# Tuning an antibody Fv against a Chromobacteriaceae lipoprotein

The starting design is an antibody Fv that sits across strands and loops of a Chromobacteriaceae lipoprotein. All structures and binding outcomes here come from computed models of the complex, and none is measured.

Target, possibly a single domain of the protein: MKKLAALAVLPLIACSKFHGETWTATKDMPAFEQANDDLRNPVFTIKQGEACTPLDESVQKVYAYTKVRCSNKEGWVVDDAFQK

Starting design: VH: QVQLVQSGAEVKKPGASVKVSCKASGYTFTYPAIHWVRQAPGQGLEWMGTIIHTSAATNYAQKFQGRVSMTRDTSTSTVYMELSSLRYEDTAVYYCARPGLRFDAEISYLYRLGIAYWGQGTLVTVSS VL: QSVLTQPASVSGSPGQSITISCTGTSSDIGDDDYVSWYQQHPGKAPKLMIYEDSKRPSGVSSRFSGSKSGNTASLTISGLQAEDEADYYCFSSDDNDPNVFGGGTKLTVL

Folding the sequences together gives this model.
């Protein structure tokens, strides 16, 4: 038996502060694939009035991101312009 | 119109601390970061760090690590910069400033407008 | 900490053009870095003149233009006027260790 199956380390329990809320976009916003301070390549646009569900947060060196799901697309936003 | 209004000038002795406030208005306080930049008399601009008001997360320039503390009060849309163990060379004008972002949905492009909005500055004088 | 290199001073006569350089390492000014330029009159806060290397904010005169080539950014001011006399700073930012100003350039209009 020469392969060690790396069992996933027990996940750190991340307490989600989000519980399926619905947020409504107050303006058009870009969404990004990664929360990495690189704002050059949006993967989709959240339209004003679109309903989204917040999923996560990530704080980087320059920007704080919120991960949202809008319809069947997920992405990270830096401009948190939602009615909550 | 975006405005950043800072607290007034301060005179401090060496070894003391100073806490400068920066109140934001004219936009939602959800925008990512507030920068702090100082300028000693006759000298250039020096970046000190950032605070992200939504999370209170901070990023400090290495030079100020251990002496600077940035905080915020979301109920008043105010951020604070505290510099401790003051020295004569800390005499400077301290600015809060915030980057601008503008999204053009038609071309799917996010303009990074640089540091578009500046407070009026707060003179901190360190003297005996 | 690195500081972007600018000439300490430049001068020109009314109506002339001048160029202020801003040079860094490839990590300070490269293809992925955004360079911005700030004008500062005595006793005033800096004012954004150029962003994303070459773009002007609304309300900034077309006499101001910016460019970036290699590890050097340039601010060009054409048709110099007395009110252009000020200090000028470049600032470079990216997703690595971005937040660095140049040393500043004093522009004198003779």
């Amino acid at each position: 038996m020469k392969k060690l199956a790396a069992l996933a380390v027990l996940p750190l329990i991340a307490c989600s502060k989000f519980h399926g809320e619905t947020w409504t976009a107050t303006k058009d916003m870009p969404a990004f694939e990664q929360a990495n301070d690189d704002l050059r390549n949006p993967v989709f646009t959240i339209k004003q009035g679109e309903a989204c569900t917040p999923l996560d947060e990530s704080v980087q060196k320059v920007y704080a991101y919120t991960k949202v799901r809008c319809s069947n697309k997920e992405g990270w936003v830096v401009d948190d312009a939602f009615q909550k | 119109q975006v405005q950043l209004v800072q607290s007034g000038a301060e005179v401090k002795k060496p070894g003391a601390s100073v806490k400068v406030s920066c109140k934001a208005s004219g936009y939602t306080f959800t925008y990512p970061a507030i920068h702090w930049v100082r300028q000693a008399p006759g000298q250039g601009l020096e970046w000190m760090g950032t605070i992200i008001h939504t999370s209170a997360a901070t990023n400090y320039a290495q030079k100020f690590q251990g002496r600077v503390s940035m905080t915020r009060d979301t109920s008043t849309s105010t951020v604070y910069m505290e510099l401790s163990s003051l020295r004569y060379e800390d005499t400077a004008v301290y600015y809060c400033a915030r980057p601008g972002l503008r999204f053009d949905a038609e071309i799917s492009y996010l303009y990074r407008l640089g540091i578009a909005y500046w407070g009026q500055g707060t003179l901190v004088t360190v003297s005996s | 900490q690195s500081v972007l290199t600018q000439p300490a001073s430049v001068s020109g006569s009314p109506g002339q053009s001048i160029t202020i350089s801003c040079t860094g390492t490839s990590s300070d000014i490269g293809d992925d870095d955004y360079v911005s330029w700030y004008q500062q009159h005595p006793g005033k806060a800096p004012k954004l003149m150029i962003y994303e290397d070459s773009k002007r904010p609304s309300g900034v005169s077309s006499r101001f233009s910016g460019s970036k080539s290699g590890n050097t950014a340039s601010l060009t001011i054409s048709g110099l006027q007395a009110e252009d006399e000020a200090d000028y700073y470049c600032f470079s930012s990216d997703d690595n260790d971005p937040n660095v100003f140049g040393g500043g350039t004093k522009l004198t209009v003779l």

HC and LC mark the binder's heavy and light chains, each numbered sequentially. In CDR-H3, HC F103 lies against target D28, M29, P30 and T45, while HC L101, L110 and R112 gather around target L39. HC I52 in CDR-H2 meets target V62 and Y63, and LC D32 forms a salt bridge with target R40. Each round applies its swaps to the parent sequence, the best design so far.

## Round 1: HC A105Y and LC P98Y

These changes greatly decrease predicted affinity. In the parent sequence, HC A105 rests against target D28 and LC P98 has no stable contact. The variant cannot be placed reliably. Either tyrosine may be too bulky, but their effects cannot be separated.

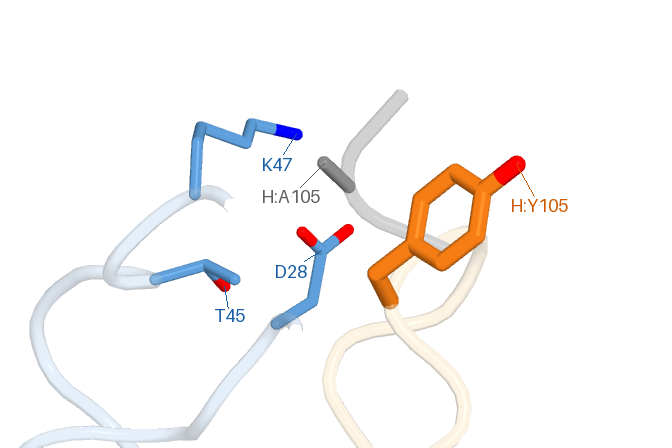
HC A105Y near target D28, T45 and K47, with the old side chain gray, the new one orange and target residues blue. Throughout, dashed lines are the polar contacts of just the one model drawn; some don't hold up in repeat predictions, and the text doesn't count them.

## Round 2: HC S55P and HC S108G

Applied to the parent sequence, these swaps are predicted to disfavor binding. HC S55 only grazes target V59, and HC S108 brushes target P42 and T45. The variant's pose is uncertain. Proline restricts a backbone and glycine loosens it, so altered loop shape is a plausible cause.

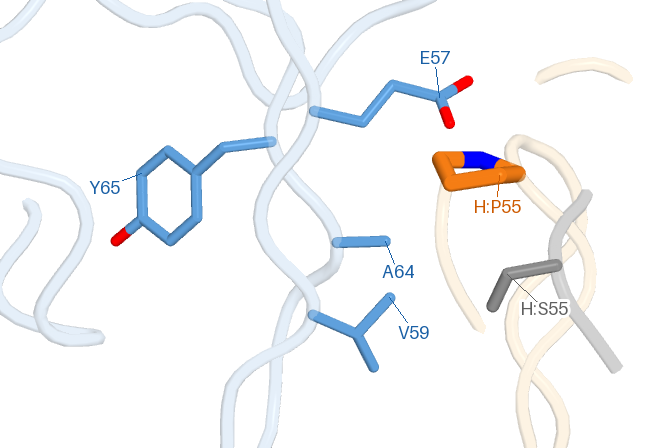
HC S55P near target E57, V59, A64 and Y65.

## Round 3: HC S55W and HC L101N

This variant is expected to bind far less avidly than the parent sequence. Tryptophan adds bulk beside target V59, while asparagine replaces a leucine that lies against target L39. No dependable pose emerges, so crowding and lost hydrophobic contact are only possibilities.

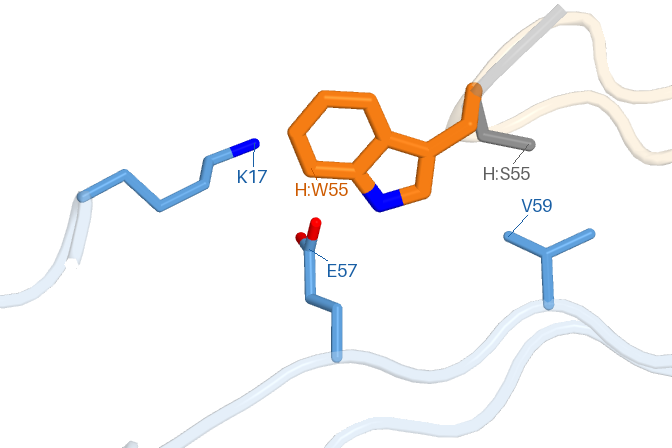
HC S55W laid onto the parent pose, near target K17, E57 and V59.

## Round 4: HC S108L and HC R112F

Together, these changes sharply lower modelled affinity. HC S108 sits lightly by target P42 and T45, and HC R112 leans on target L39. The variant has no clear placement. Target D37 and D38 are nearby, so arginine's positive charge may suit this spot better than a neutral ring.

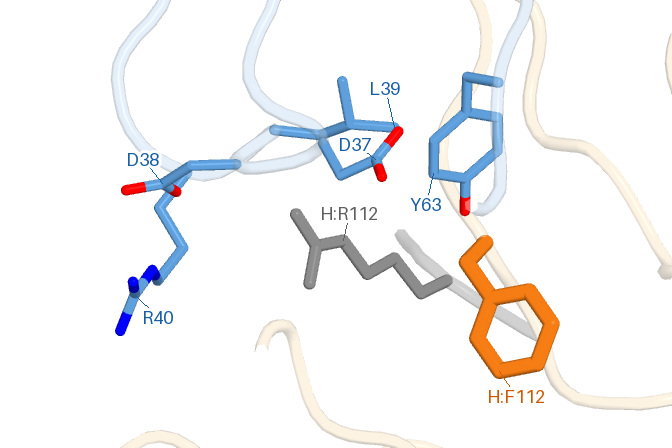
HC R112F laid onto the parent pose, near target D37, D38, L39 and Y63.

## Round 5: HC A57M and HC L110Q

In the prediction, this pair strongly disfavors binding. HC A57 skims target V59, whereas HC L110 covers a hydrophobic patch of target P30, F32 and L39. Polar glutamine probably suits that patch poorly, though the new pose is unresolved and methionine may contribute.

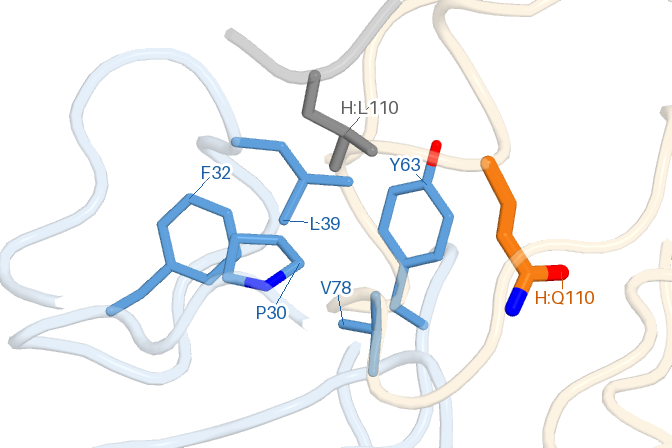
HC L110Q laid onto the parent pose, near target P30, F32 and L39.

## Round 6: HC I52F and LC D95S

The binder with these swaps is predicted to bind more avidly, and it becomes the parent sequence. Where isoleucine reaches target V62 and Y63, HC F52 also reaches target V59 and A64. LC S95 keeps the contact with target D37, removes a negative charge near target D38 and gains a backbone hydrogen bond with target K61.

The pose shifts, bringing HC T54 against target D80 and letting HC N59 hydrogen-bond to the backbone of target K61. Broader hydrophobic coverage and reduced repulsion may both help.

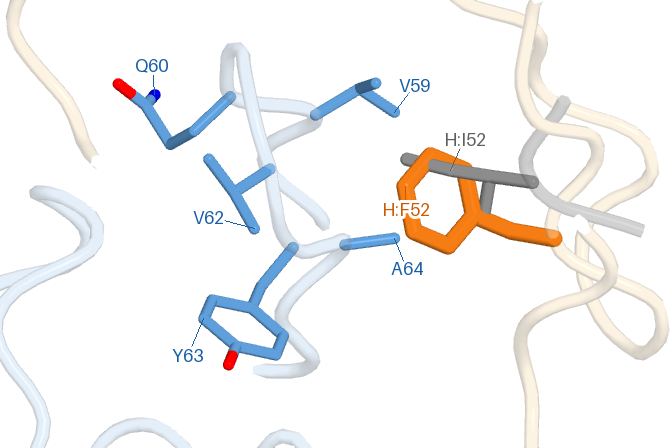
HC I52F among target V59, V62, Y63 and A64.

## Round 7: HC T30N and HC P32V

These CDR-H1 changes greatly reduce computed affinity. HC T30 and P32 lightly touch target D80, with the proline also near target V78. Neither replacement holds a steady contact, although LC N96 gains a backbone hydrogen bond with target K61. Such small contact changes do not explain so large a loss.

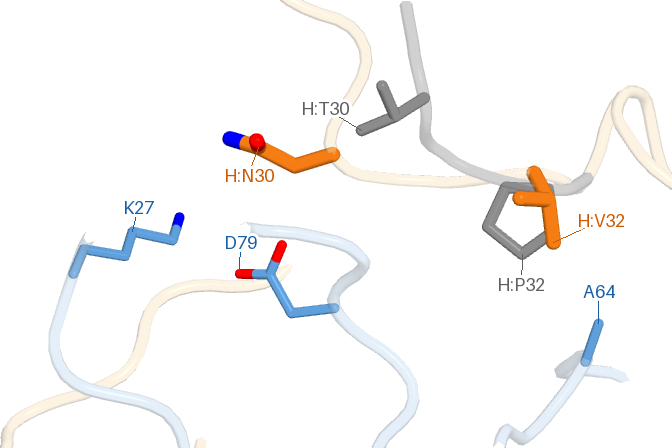
HC T30N and P32V near target K27, A64 and D79, with the old binder laid onto the new pose.

## Round 8: HC T54D and HC F103W

These swaps are computed to disfavor binding heavily. HC T54 lies against target D80, where aspartate could be repelled. HC F103 fits against target D28, M29, P30 and T45, a site that may not accommodate tryptophan. Without a trustworthy pose, both explanations remain tentative.

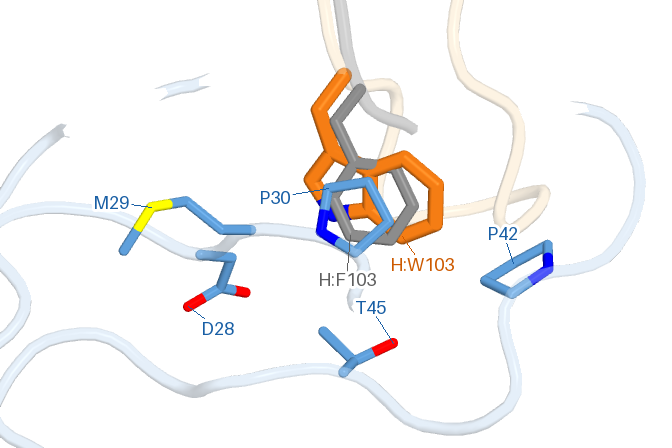
HC F103W beside target D28, M29, P30 and T45.

## Round 9: HC T54I and HC A105P

This binder is expected to bind less avidly than the parent sequence. HC P105 keeps alanine's contact with target D28, while HC position 54 trades target D80 for target A64. The pose shifts: CDR-H1 gains contacts with target V62, Y63 and D79, but HC F52 loses target V59, Y63 and A64. That loss may outweigh the gains.

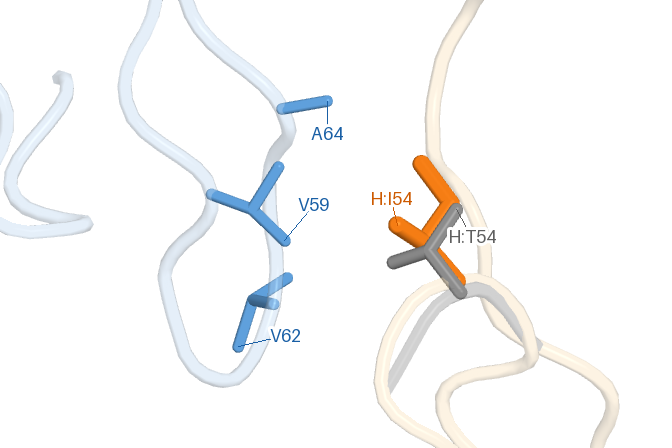
HC T54I near target V59, V62 and A64, with the old binder laid onto the new pose.

## Round 10: HC F52G and LC D31N

These changes decrease predicted affinity. Without its ring, HC position 52 only brushes target V59 and A64, and LC position 31 stays marginal to target R40. HC H35 and T50 pick up target V62 and V59 respectively, but HC T54 and N59 lose their contacts. The neighbors seem unable to replace the phenylalanine fully.

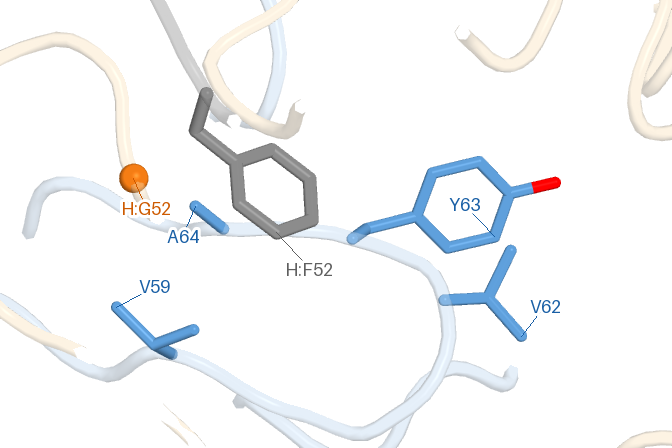
HC F52G beside target V59, V62, Y63 and A64.

## Round 11: HC F52G and LC S95D

Applied to the parent sequence, this pair strongly disfavors modelled binding. It removes the ring from the target V59 patch and restores the aspartate that originally sits near target D38. No reliable pose results. The loss exceeds that in round 10, which shares HC F52G, suggesting that serine suits LC position 95 better than aspartate.

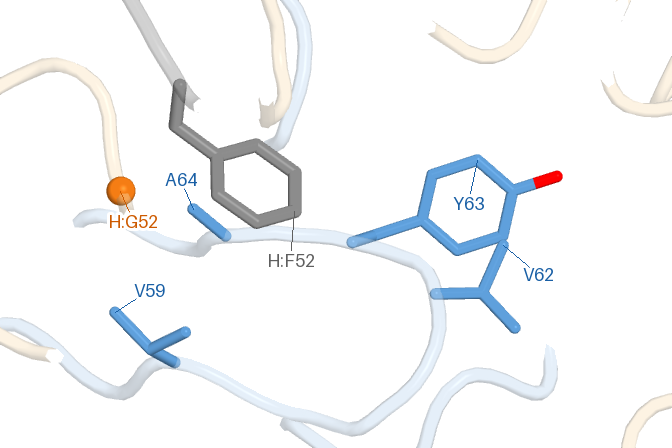
HC F52G with target V59, V62, Y63 and A64.

## Round 12: HC T30N and HC R112S

By prediction, this variant should bind far less avidly. HC T30 is peripheral to target D80, but HC R112 in this parent sequence contacts target L39 and Y63 and hydrogen-bonds to the latter. Serine is probably too short to do the same. However, the pose is uncertain, and HC T30N also features in the large loss of round 7.

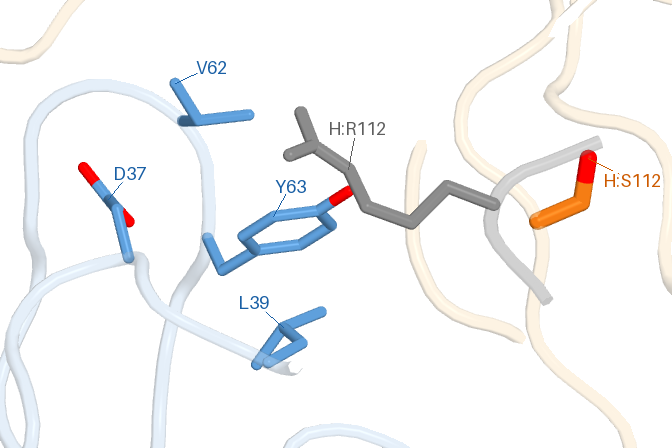
HC R112S laid onto the parent pose, near target D37, L39, V62 and Y63.

## Round 13: HC Y31W and HC F52Y

These aromatic changes cut computed affinity steeply. HC W31 loses tyrosine's light touch on target Y63, and HC T54 leaves target D80. HC Y52 keeps the ring's contacts and adds hydrogen bonds to the backbone of target K61 and V62. The contacts do not readily explain the drop, and extra hydrogen bonds evidently guarantee no gain.

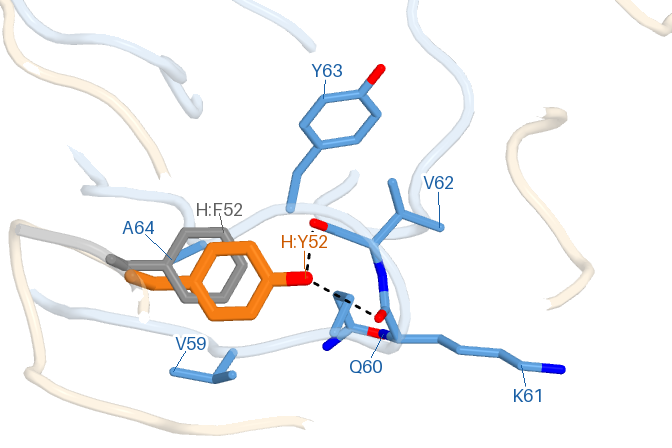
HC F52Y among target V59, K61, V62, Y63 and A64.

## Round 14: HC S108E and LC D32N

These swaps are predicted to disfavor binding severely. Neutral asparagine cannot keep the salt bridge from LC D32 to target R40. Glutamate replaces a lightly engaged serine and may bring negative charge toward target D79 and D80. Both could hurt, though the variant cannot be positioned with confidence.

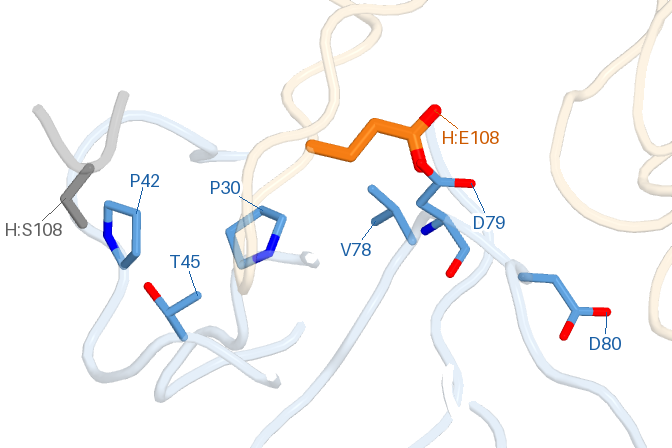
HC S108E laid onto the parent pose, near target P42, T45, D79 and D80.

## Round 15: HC A57E and HC S108M

This binder is expected to bind about as avidly as the parent sequence, which is kept. HC position 57 moves from target V59 to target K61, and HC M108 settles against target P42, V43 and F44. As the pose shifts, CDR-H1 gains target V62 and Y63 while HC F52 loses target V59, Y63 and A64. Gains and losses appear to cancel.

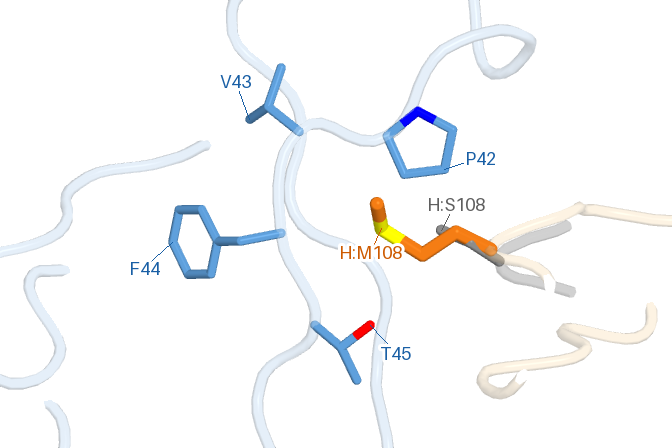
HC S108M beside target P42, V43, F44 and T45.

## Round 16: HC T54I and LC Y34W

These changes greatly decrease modelled affinity. LC W34 contacts target R40 as tyrosine does, but HC I54 gives up target D80 and only grazes target A64. HC P32 and F52 gain contacts, while HC A57 loses target V59 and HC N59 loses its hydrogen bond. Every pair replacing HC T54 so far fares worse, hinting that its small polar side chain matters.

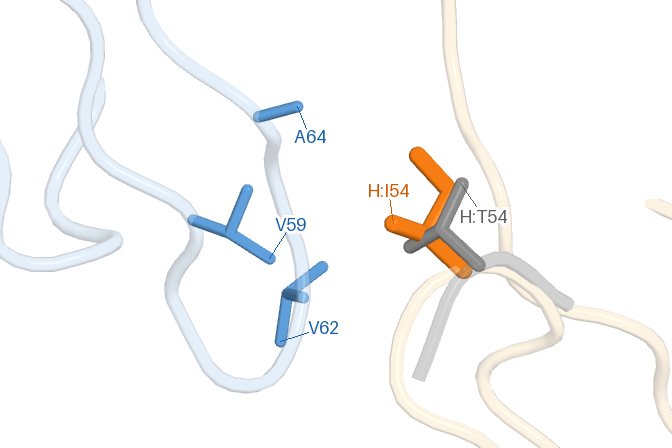
HC T54I by target V59, V62 and A64, with the old binder laid onto the new pose.

## Round 17: HC P99R and HC F103Y

These swaps are predicted to favor binding and are carried forward. HC P99 has no stable contact, whereas arginine reaches target V62 and Y63. HC Y103 retains the ring's contacts with target D28, M29, P30 and T45 and adds a hydrogen bond to that threonine. The longer reach, the added hydroxyl or both may account for the gain.

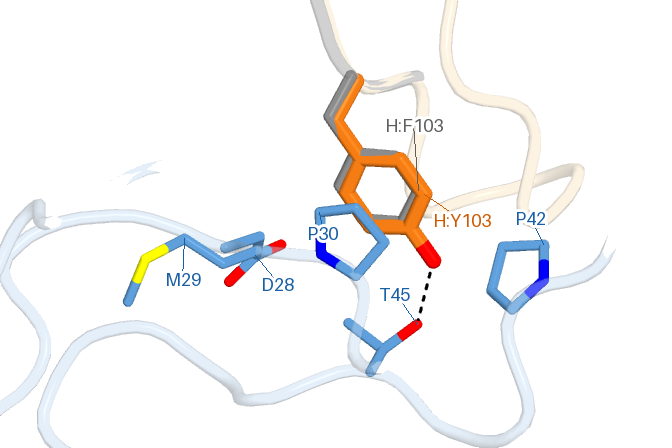
HC F103Y beside target D28, M29, P30 and T45.

## The design with HC I52F, P99R, F103Y and LC D95S

The best design combines the swaps from rounds 6 and 17. Its predicted binding is far better than that of the start, and its interface is modelled with confidence.

Final design: VH: QVQLVQSGAEVKKPGASVKVSCKASGYTFTYPAIHWVRQAPGQGLEWMGTIFHTSAATNYAQKFQGRVSMTRDTSTSTVYMELSSLRYEDTAVYYCARRGLRYDAEISYLYRLGIAYWGQGTLVTVSS VL: QSVLTQPASVSGSPGQSITISCTGTSSDIGDDDYVSWYQQHPGKAPKLMIYEDSKRPSGVSSRFSGSKSGNTASLTISGLQAEDEADYYCFSSDSNDPNVFGGGTKLTVL

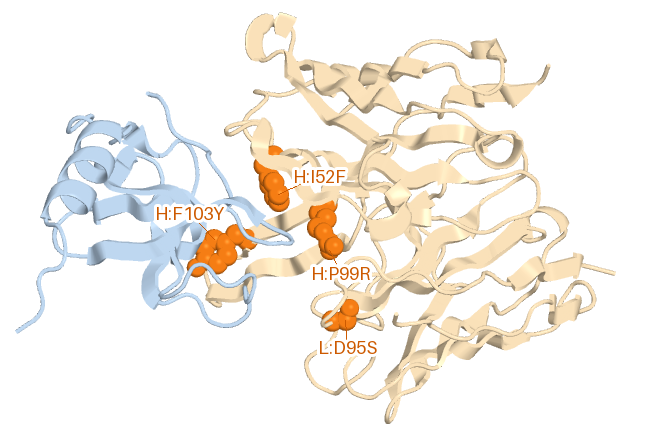
The whole final complex, with the target pale blue, the binder pale orange and side chains that differ from the start as orange spheres.

## What this target wants

The predictions favor aromatic rings on separate patches: phenylalanine at HC 52 over target V59, V62, Y63 and A64, and tyrosine at HC 103 by target P30 and T45. They also favor hydrophobic HC L110 against target P30, F32 and L39, HC L101 against target Y63, and long arginines at HC 99 and 112. On the light chain, they favor an acid at LC 32 for target R40 and a small neutral residue at LC 95.

Since swaps come in pairs, preferences at single positions are inferences. The predictions argue against removing the HC 52 ring, putting tryptophan at HC 103, making the CDR-H3 leucines polar, replacing HC T54 or R112, and placing acids near target D38 or D80. They favor new contacts that leave the existing hydrophobic packing and its polar neighbors in place.